Student: The target is a transcriptional regulator from Azospirillum sp., shown whole or as one domain: MKDEALSMAISKAGGVTRLAEALGITTEAVYQWERCPQRRVLAVVAATGGKVKAYQLRPDLYPAPAPRKRRAPLDTPKQQSAQP
The binder is a nanobody, and its starting sequence is: EVQLVESGGGLVQPGGSLRLSCAASGRTDSIVAEGWYRQAPGKGRELVAGILVKSGRTGYADSVKGRFTISRDNAKNTLYLQMNSLRPEDTAVYYCAFLDGSRNSDNDFDFDYWGQGTLVTVSS
Every structure here is a computed model, and every verdict on binding is inferred from such models, with nothing measured.

Student: Numbering each chain straight through from its first residue, the first step makes three mutations in the binder: G35D in CDR1, with L99I and S105Y in CDR3. Do they cost us anything in binding to the target?

Tutor: Yes, a great deal: binding is predicted to be lost. In the starting design, binder Leu99 rests against target Arg39, while Gly35 and Ser105 only graze Leu42 and Arg39. With the mutations, the model settles on no reliable pose, so there are no new contacts to read. A charged Asp35 beside greasy Leu42 may be part of the trouble, but the three can't be separated. The starting design stays the running best.

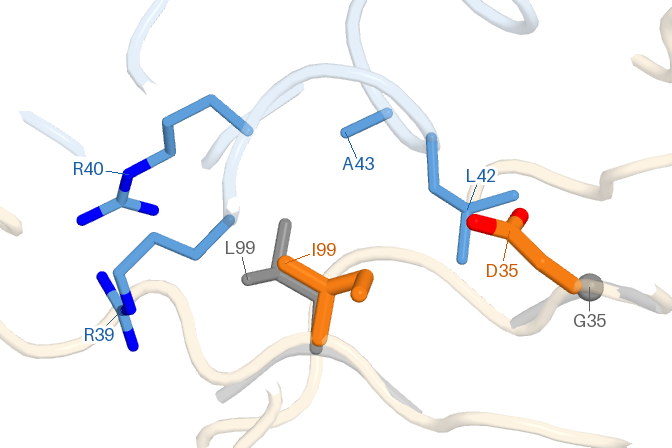
Close-up of L99I and G35D laid onto the earlier design's pose, old side chains gray, new ones orange, and target Arg39, Arg40, Leu42 and Ala43 blue. In every panel, a dashed line is a polar contact in that particular model; a bond that most other predictions lack is treated as absent in the text.

Student: The next step pairs L99M with D112E, both in CDR3. I hope you don't mind my asking, but do they reduce how well the binder holds onto the target?

Tutor: Yes, the hold is predicted to weaken, plainly though not drastically. Asp112 forms a salt bridge with target Arg39; Glu112 merely lies against it. Met99 just brushes Arg39 and Leu42. Backbone hydrogen bonds from Asp100 and Arg103 to Arg39 vanish too, as does Asp106's contact with Pro37. Glutamate keeps the charge, so its extra length may be what upsets the pairing. The running best is unchanged.

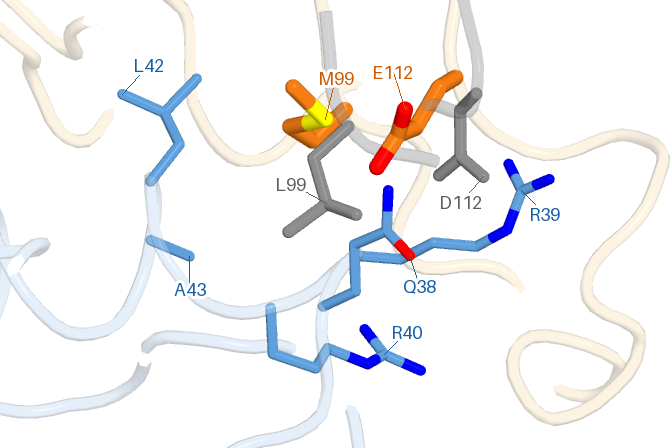
Close-up of L99M and D112E with target Gln38, Arg39, Arg40, Leu42 and Ala43.

Student: Consider G50Y in CDR2 together with L99M and N104D in CDR3. Do they raise, lower, or preserve binding to the target?

Tutor: They are predicted to lower it severely. Gly50 sits lightly against target Leu42 and Ala46, and Asn104 lightly against Arg39 and Arg40; Leu99 has its fuller contact with Arg39. The modelled variant finds no dependable pose. Tyrosine is bulky where glycine has no side chain, which may crowd the interface, but the step doesn't isolate it. Nothing is carried forward.

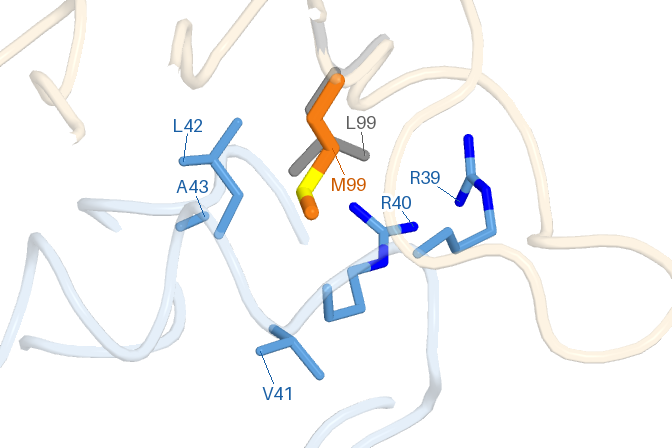
Close-up of L99M laid onto the earlier design's pose, with target Arg39, Arg40, Val41, Leu42 and Ala43.

Student: Following D106L and F111W, both in CDR3, how does the binder compare with the running best in its binding to the target?

Tutor: It is predicted to bind far worse. Asp106 lies against target Pro37, and Phe111 has no steady contact with the target. The variant's pose can't be trusted. Leucine could in principle sit against proline as well, so the contacts don't explain the loss. The running best stands.

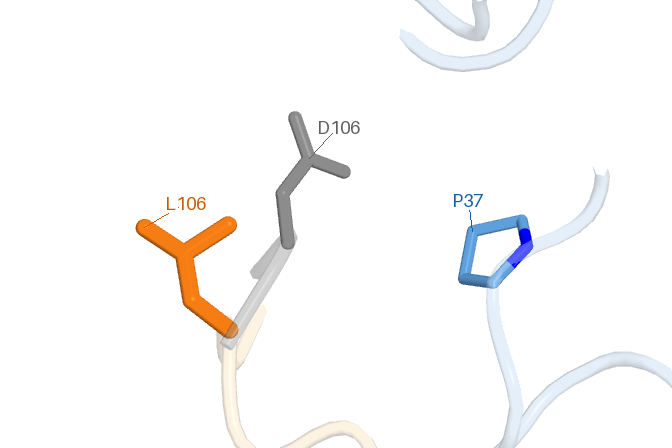
Close-up of D106L with target Pro37.

Student: Now R57L in CDR2, with S105L and D108L in CDR3. Would you be so kind as to tell me whether this variant binds the target more tightly or more loosely than the running best does?

Tutor: Much more loosely, by prediction. Arg57's side chain hydrogen-bonds to the backbone of target Ala47 and covers Ala47, Thr48 and Gly49. Ser105 and Asp108 have only slight contact, with Arg39 and Gln38. No convincing pose remains. Leucine can't replace arginine's hydrogen bond, a likely part of the loss, though three mutations share it. The running best is kept.

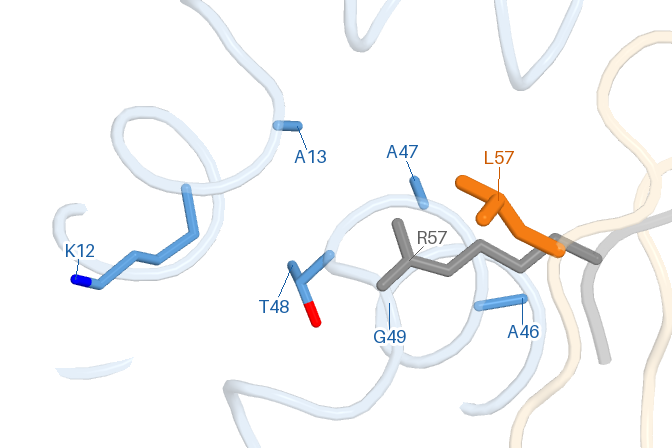
Close-up of R57L with target Lys12, Ala13, Ala46, Ala47, Thr48 and Gly49.

Student: Do G59E in CDR2 and N104S in CDR3 cost us anything in binding to the target?

Tutor: Yes, binding is predicted to be largely lost. Gly59 skims target Val45, Ala46, Gly49 and Gly50, and Asn104 skims Arg39 and Arg40. The model has no firm pose for the variant. A large, charged glutamate probably suits that small, nonpolar patch poorly, but N104S may contribute. Neither mutation is kept.

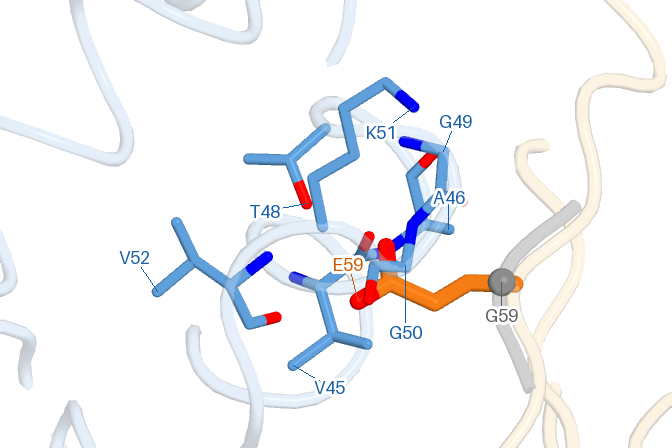
Close-up of G59E laid onto the earlier design's pose, with target Val45, Ala46, Thr48, Gly49, Gly50, Lys51 and Val52.

Student: I hope you don't mind my asking, but do L99D and F111Q, both in CDR3, reduce how well the binder holds onto the target?

Tutor: No, the hold is predicted to become firmer. Where Leu99 lay against target Arg39, Asp99 forms salt bridges with both Arg39 and Arg40. Phe111 had no steady contact; Gln111's side chain hydrogen-bonds to Arg39's backbone and rests on Leu42. Asp106 also gains a salt bridge with Arg39 and contact with Trp33. Opposite charges meeting is the likely reason, though the two mutations arrive together. Both are carried forward in a new running best.

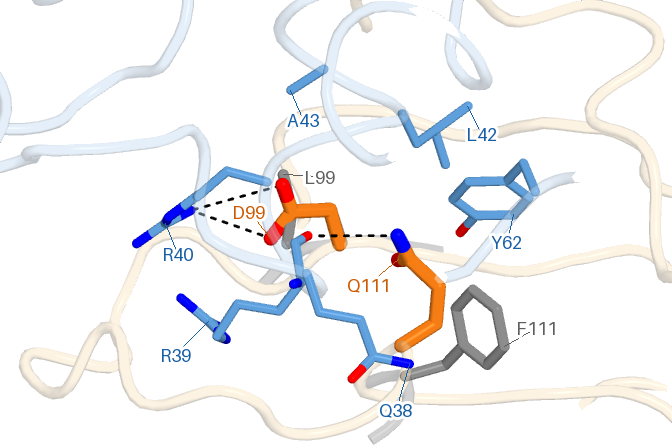
Close-up of L99D and F111Q with target Gln38, Arg39, Arg40, Leu42, Ala43 and Tyr62.

Student: Consider L52R in CDR2 with R103K in CDR3. Do they raise, lower, or preserve binding to the target?

Tutor: They are predicted to lower it sharply. Leu52 nestles against target Ala43, Ala46 and Ala47. Arg103 lies along Arg39 despite their like charges, and its backbone hydrogen-bonds to Arg40. The variant yields no credible pose. Since lysine keeps the positive charge, a charged Arg52 facing alanines is the likelier problem, but that remains a guess. The running best is unchanged.

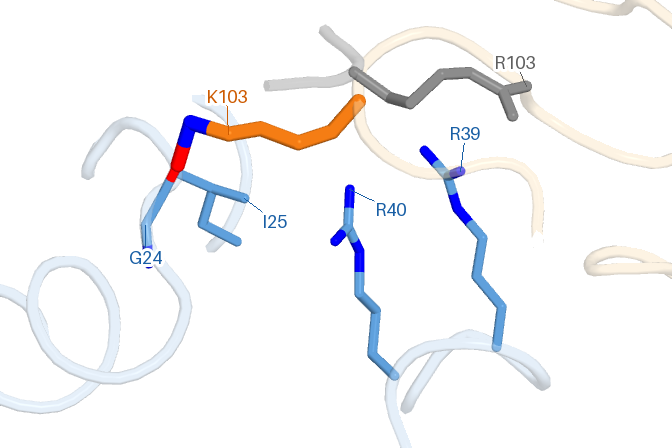
Close-up of R103K with target Gly24, Ile25, Arg39 and Arg40.

Student: Following K54R in CDR2, with S105E and F109N in CDR3, how does the binder compare with the running best in its binding to the target?

Tutor: It is predicted to bind better. Ser105 only grazed target Arg39; Glu105 forms a salt bridge with Arg40 and also touches Trp33, Pro37 and Arg39. Asn109 keeps the backbone-to-backbone hydrogen bond with Arg39 that Phe109 had. Arg54 brushes Glu21 and Gly24, where Lys54 had no steady contact. Asp99 loses its salt bridge with Arg39 but keeps the one with Arg40. The new acid among arginines is the likeliest help, though not isolated. All three mutations are carried forward.

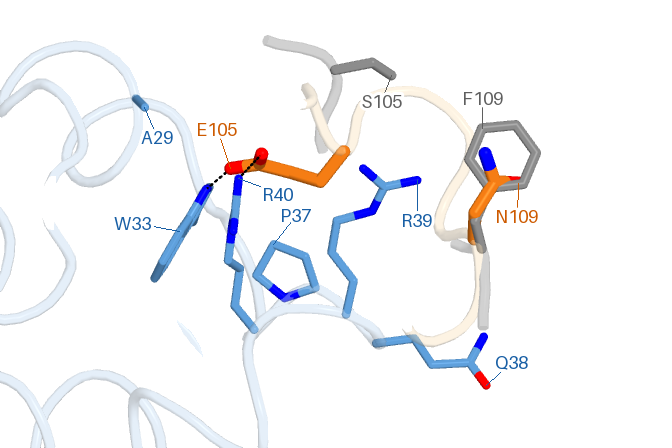
Close-up of S105E and F109N with target Ala29, Trp33, Pro37, Gln38, Arg39 and Arg40.

Student: Next come I51L in CDR2, and D99W and N109Q in CDR3. Would you be so kind as to tell me whether this variant binds the target more tightly or more loosely than the running best does?

Tutor: Far more loosely, according to the prediction. Asp99 holds target Arg40 by a salt bridge, Asn109 bonds backbone-to-backbone with Arg39, and Ile51 lightly meets Ala46. The variant has no reliable pose. Tryptophan carries no charge to pair with Arg40, a plausible cause among three candidates. The running best stays.

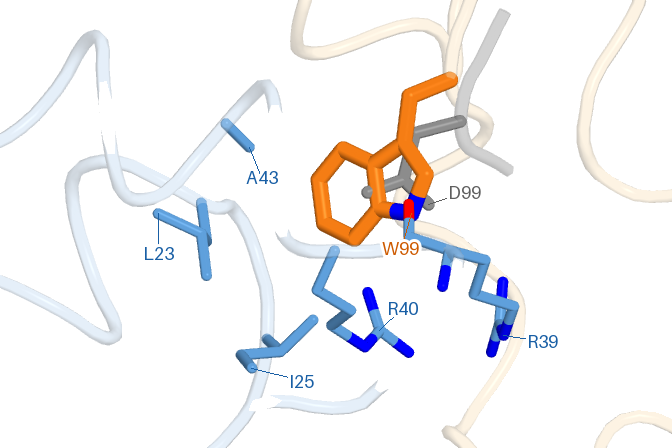
Close-up of D99W with target Leu23, Ile25, Arg39, Arg40 and Ala43.

Student: Do R54D in CDR2, and Q111S and D112E in CDR3, cost us anything in binding to the target?

Tutor: Yes, some binding is predicted to be lost. Asp54 gives up Arg54's faint contact with target Glu21 and Gly24. Ser111 rests on Gln38 but loses Gln111's hydrogen bond to Arg39's backbone. Glu112 again lies against Arg39 without the salt bridge Asp112 makes. Asp99 regains a salt bridge with Arg39, yet Glu105 loses Trp33 and Pro37. Serine's shorter side chain may fail to reach, but the blame is shared. Nothing is kept.

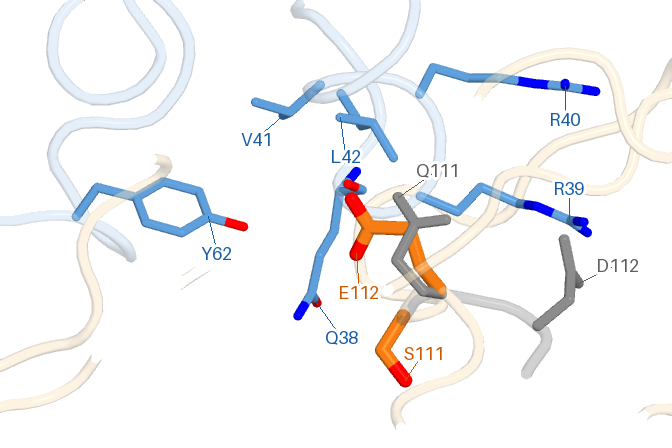
Close-up of Q111S and D112E with target Gln38, Arg39, Arg40, Val41, Leu42 and Tyr62.

Student: I hope you don't mind my asking, but do E34I in CDR1 and D110H in CDR3 reduce how well the binder holds onto the target?

Tutor: Yes, the predicted hold is plainly reduced. Residue 34 grazes target Leu42 either way. Asp110 lies against Gln38, whereas His110 scarcely meets it. Elsewhere Glu105 loses Trp33 and Asn104 loses its backbone hydrogen bond to Arg39, while Asp106 gains a hydrogen bond to Trp33. The contacts point more towards D110H, without settling it. The running best remains.

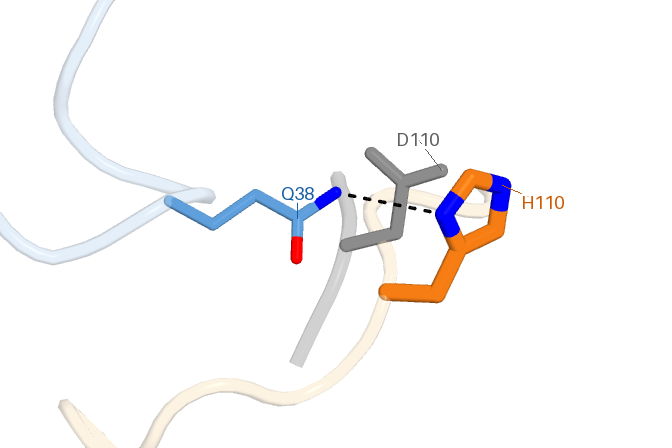
Close-up of D110H with target Gln38.

Student: Consider I51N in CDR2 and E105W in CDR3. Do they raise, lower, or preserve binding to the target?

Tutor: They are predicted to lower it greatly. Asn51 brushes target Ala46 much as Ile51 does. Glu105, however, gives up its salt bridge with Arg40 and its contacts with Trp33, Pro37 and Arg39; Trp105 only skims Ala29 and Gln32. Tryptophan is large but uncharged, so it can't replace that pairing, the probable main loss. The running best is retained.

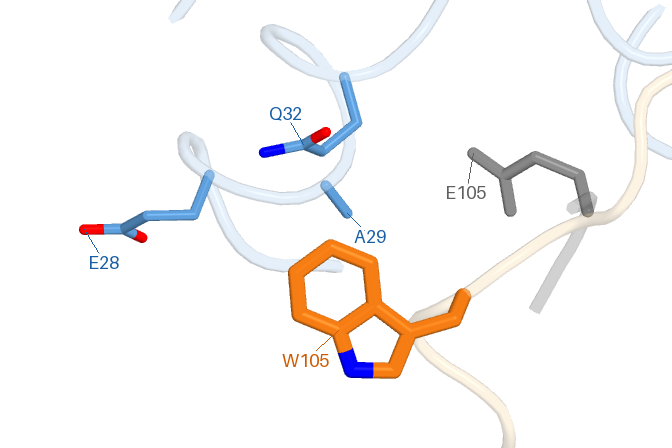
Close-up of E105W, the old binder laid onto the new pose, with target Glu28, Ala29 and Gln32.

Student: Following R57I in CDR2, with R103N and E105S in CDR3, how does the binder compare with the running best in its binding to the target?

Tutor: It is predicted to bind far worse. Ile57 loses Arg57's hydrogen bond to target Ala47's backbone and only grazes Ala46, Ala47 and Gly49. Ser105 keeps just a backbone hydrogen bond to Arg39, with no charge for Arg40. Asn103 keeps its predecessor's contacts with Arg39 and Arg40. The losses at 57 and 105 therefore look more telling, though no variant separates them. The running best holds its place.

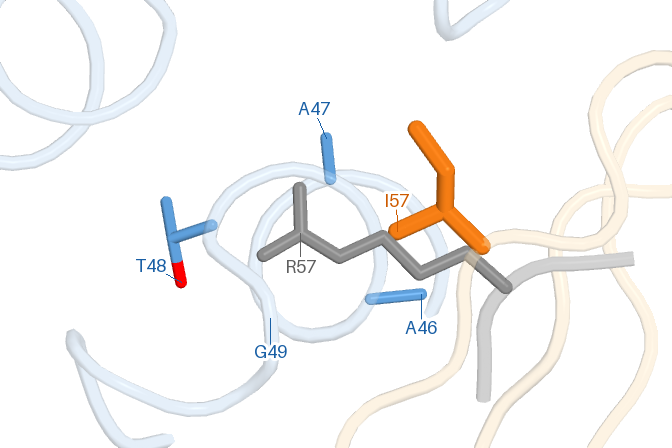
Close-up of R57I with target Ala46, Ala47, Thr48 and Gly49.

Student: Now V32I in CDR1 with E105D in CDR3. Would you be so kind as to tell me whether this variant binds the target more tightly or more loosely than the running best does?

Tutor: More tightly, the prediction says. Ile32 still covers target Leu23, as Val32 did. Asp105 keeps the salt bridge with Arg40 and the contacts with Trp33, Pro37 and Arg39, and adds a hydrogen bond to Trp33. Keeping the acid's charge probably matters, but the step can't say which mutation brings the gain. Both are carried forward.

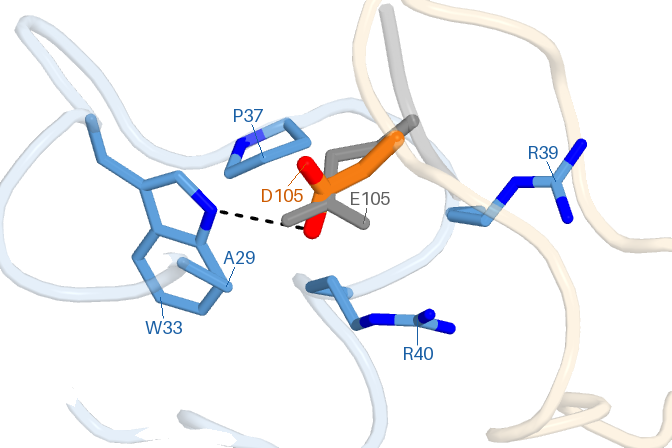
Close-up of E105D with target Ala29, Trp33, Pro37, Arg39 and Arg40.

Student: Do I32L in CDR1, and R103P and D110N in CDR3, cost us anything in binding to the target?

Tutor: Yes, heavily: binding is predicted to be lost. Leu32 shifts from target Leu23 to Gly24. Pro103 only brushes Arg40, without Arg103's backbone hydrogen bond. Asn110 gives up Asp110's hydrogen bond to Gln38 and just grazes Arg39. Asp105 also loses Trp33, and a new salt bridge from Asp100 to Arg39 doesn't make up for it. With so much changing at once, no single cause stands out. The running best stays.

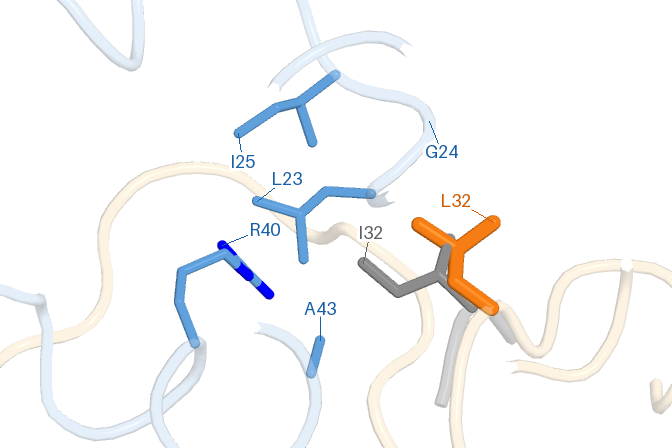
Close-up of I32L with target Leu23, Gly24, Ile25, Arg40 and Ala43.

Student: I hope you don't mind my asking, but do R54K in CDR2 and D99I in CDR3 reduce how well the binder holds onto the target?

Tutor: Yes, the predicted hold is greatly reduced. Ile99 loses Asp99's salt bridge with target Arg40 and only brushes Arg39. Lys54 has no steady contact, where Arg54 had a faint one. Asp105 loses Trp33, and Asp108 loses a salt bridge with Arg35. Isoleucine's lack of charge is the likelier cause, since Arg54 was doing little. Neither mutation is kept.

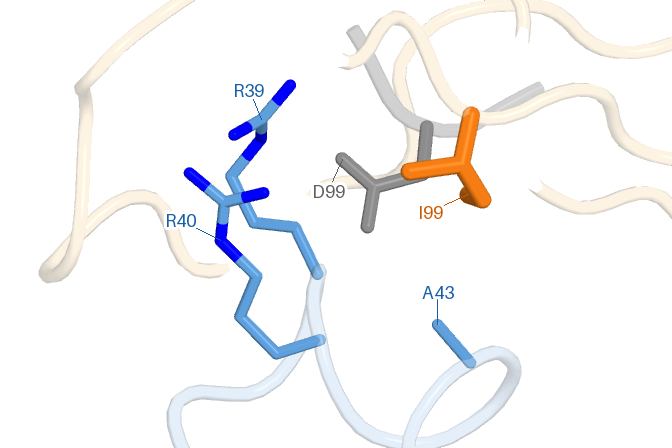
Close-up of D99I with target Arg39, Arg40 and Ala43.

Student: Which design is the overall best, then?

Tutor: The one from the V32I and E105D step, predicted to bind far better than the start. It carries V32I, K54R, L99D, S105D, F109N and F111Q: EVQLVESGGGLVQPGGSLRLSCAASGRTDSIIAEGWYRQAPGKGRELVAGILVRSGRTGYADSVKGRFTISRDNAKNTLYLQMNSLRPEDTAVYYCAFDDGSRNDDNDNDQDYWGQGTLVTVSS

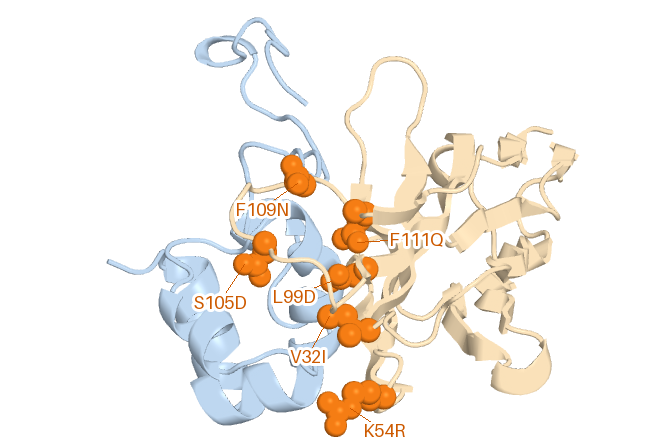
The whole final complex, target pale blue and binder pale orange, with the side chains that differ from the start as orange spheres.

Student: What does this target want from a binder?

Tutor: Above all, the predictions favor acids in CDR3 facing target Arg39 and Arg40. At 99, aspartate appears in a gain, while isoleucine, methionine and tryptophan appear only in losses. At 105, glutamate and then aspartate accompany gains; tyrosine, leucine, tryptophan and serine don't. At 112, aspartate is favored over glutamate, which loses the salt bridge both times. Gln111 adds a side-chain hydrogen bond to Arg39's backbone, and Asp110 suits Gln38 better than histidine or asparagine does.

On the other side of the site, the predictions favor a nonpolar Leu52 against the alanines, Arg57 hydrogen-bonding to Ala47's backbone, and valine or isoleucine at 32 against Leu23. Arg103 is best left alone: lysine, asparagine and proline all sit in losing variants, even though it lies near a like charge.

What to avoid is uncharged side chains at 99 and 105, greasy ones at 57, and, more tentatively, bulk or charge in place of Gly35, Gly50 and Gly59. Every step combines mutations, so these are leanings rather than proofs for any single position.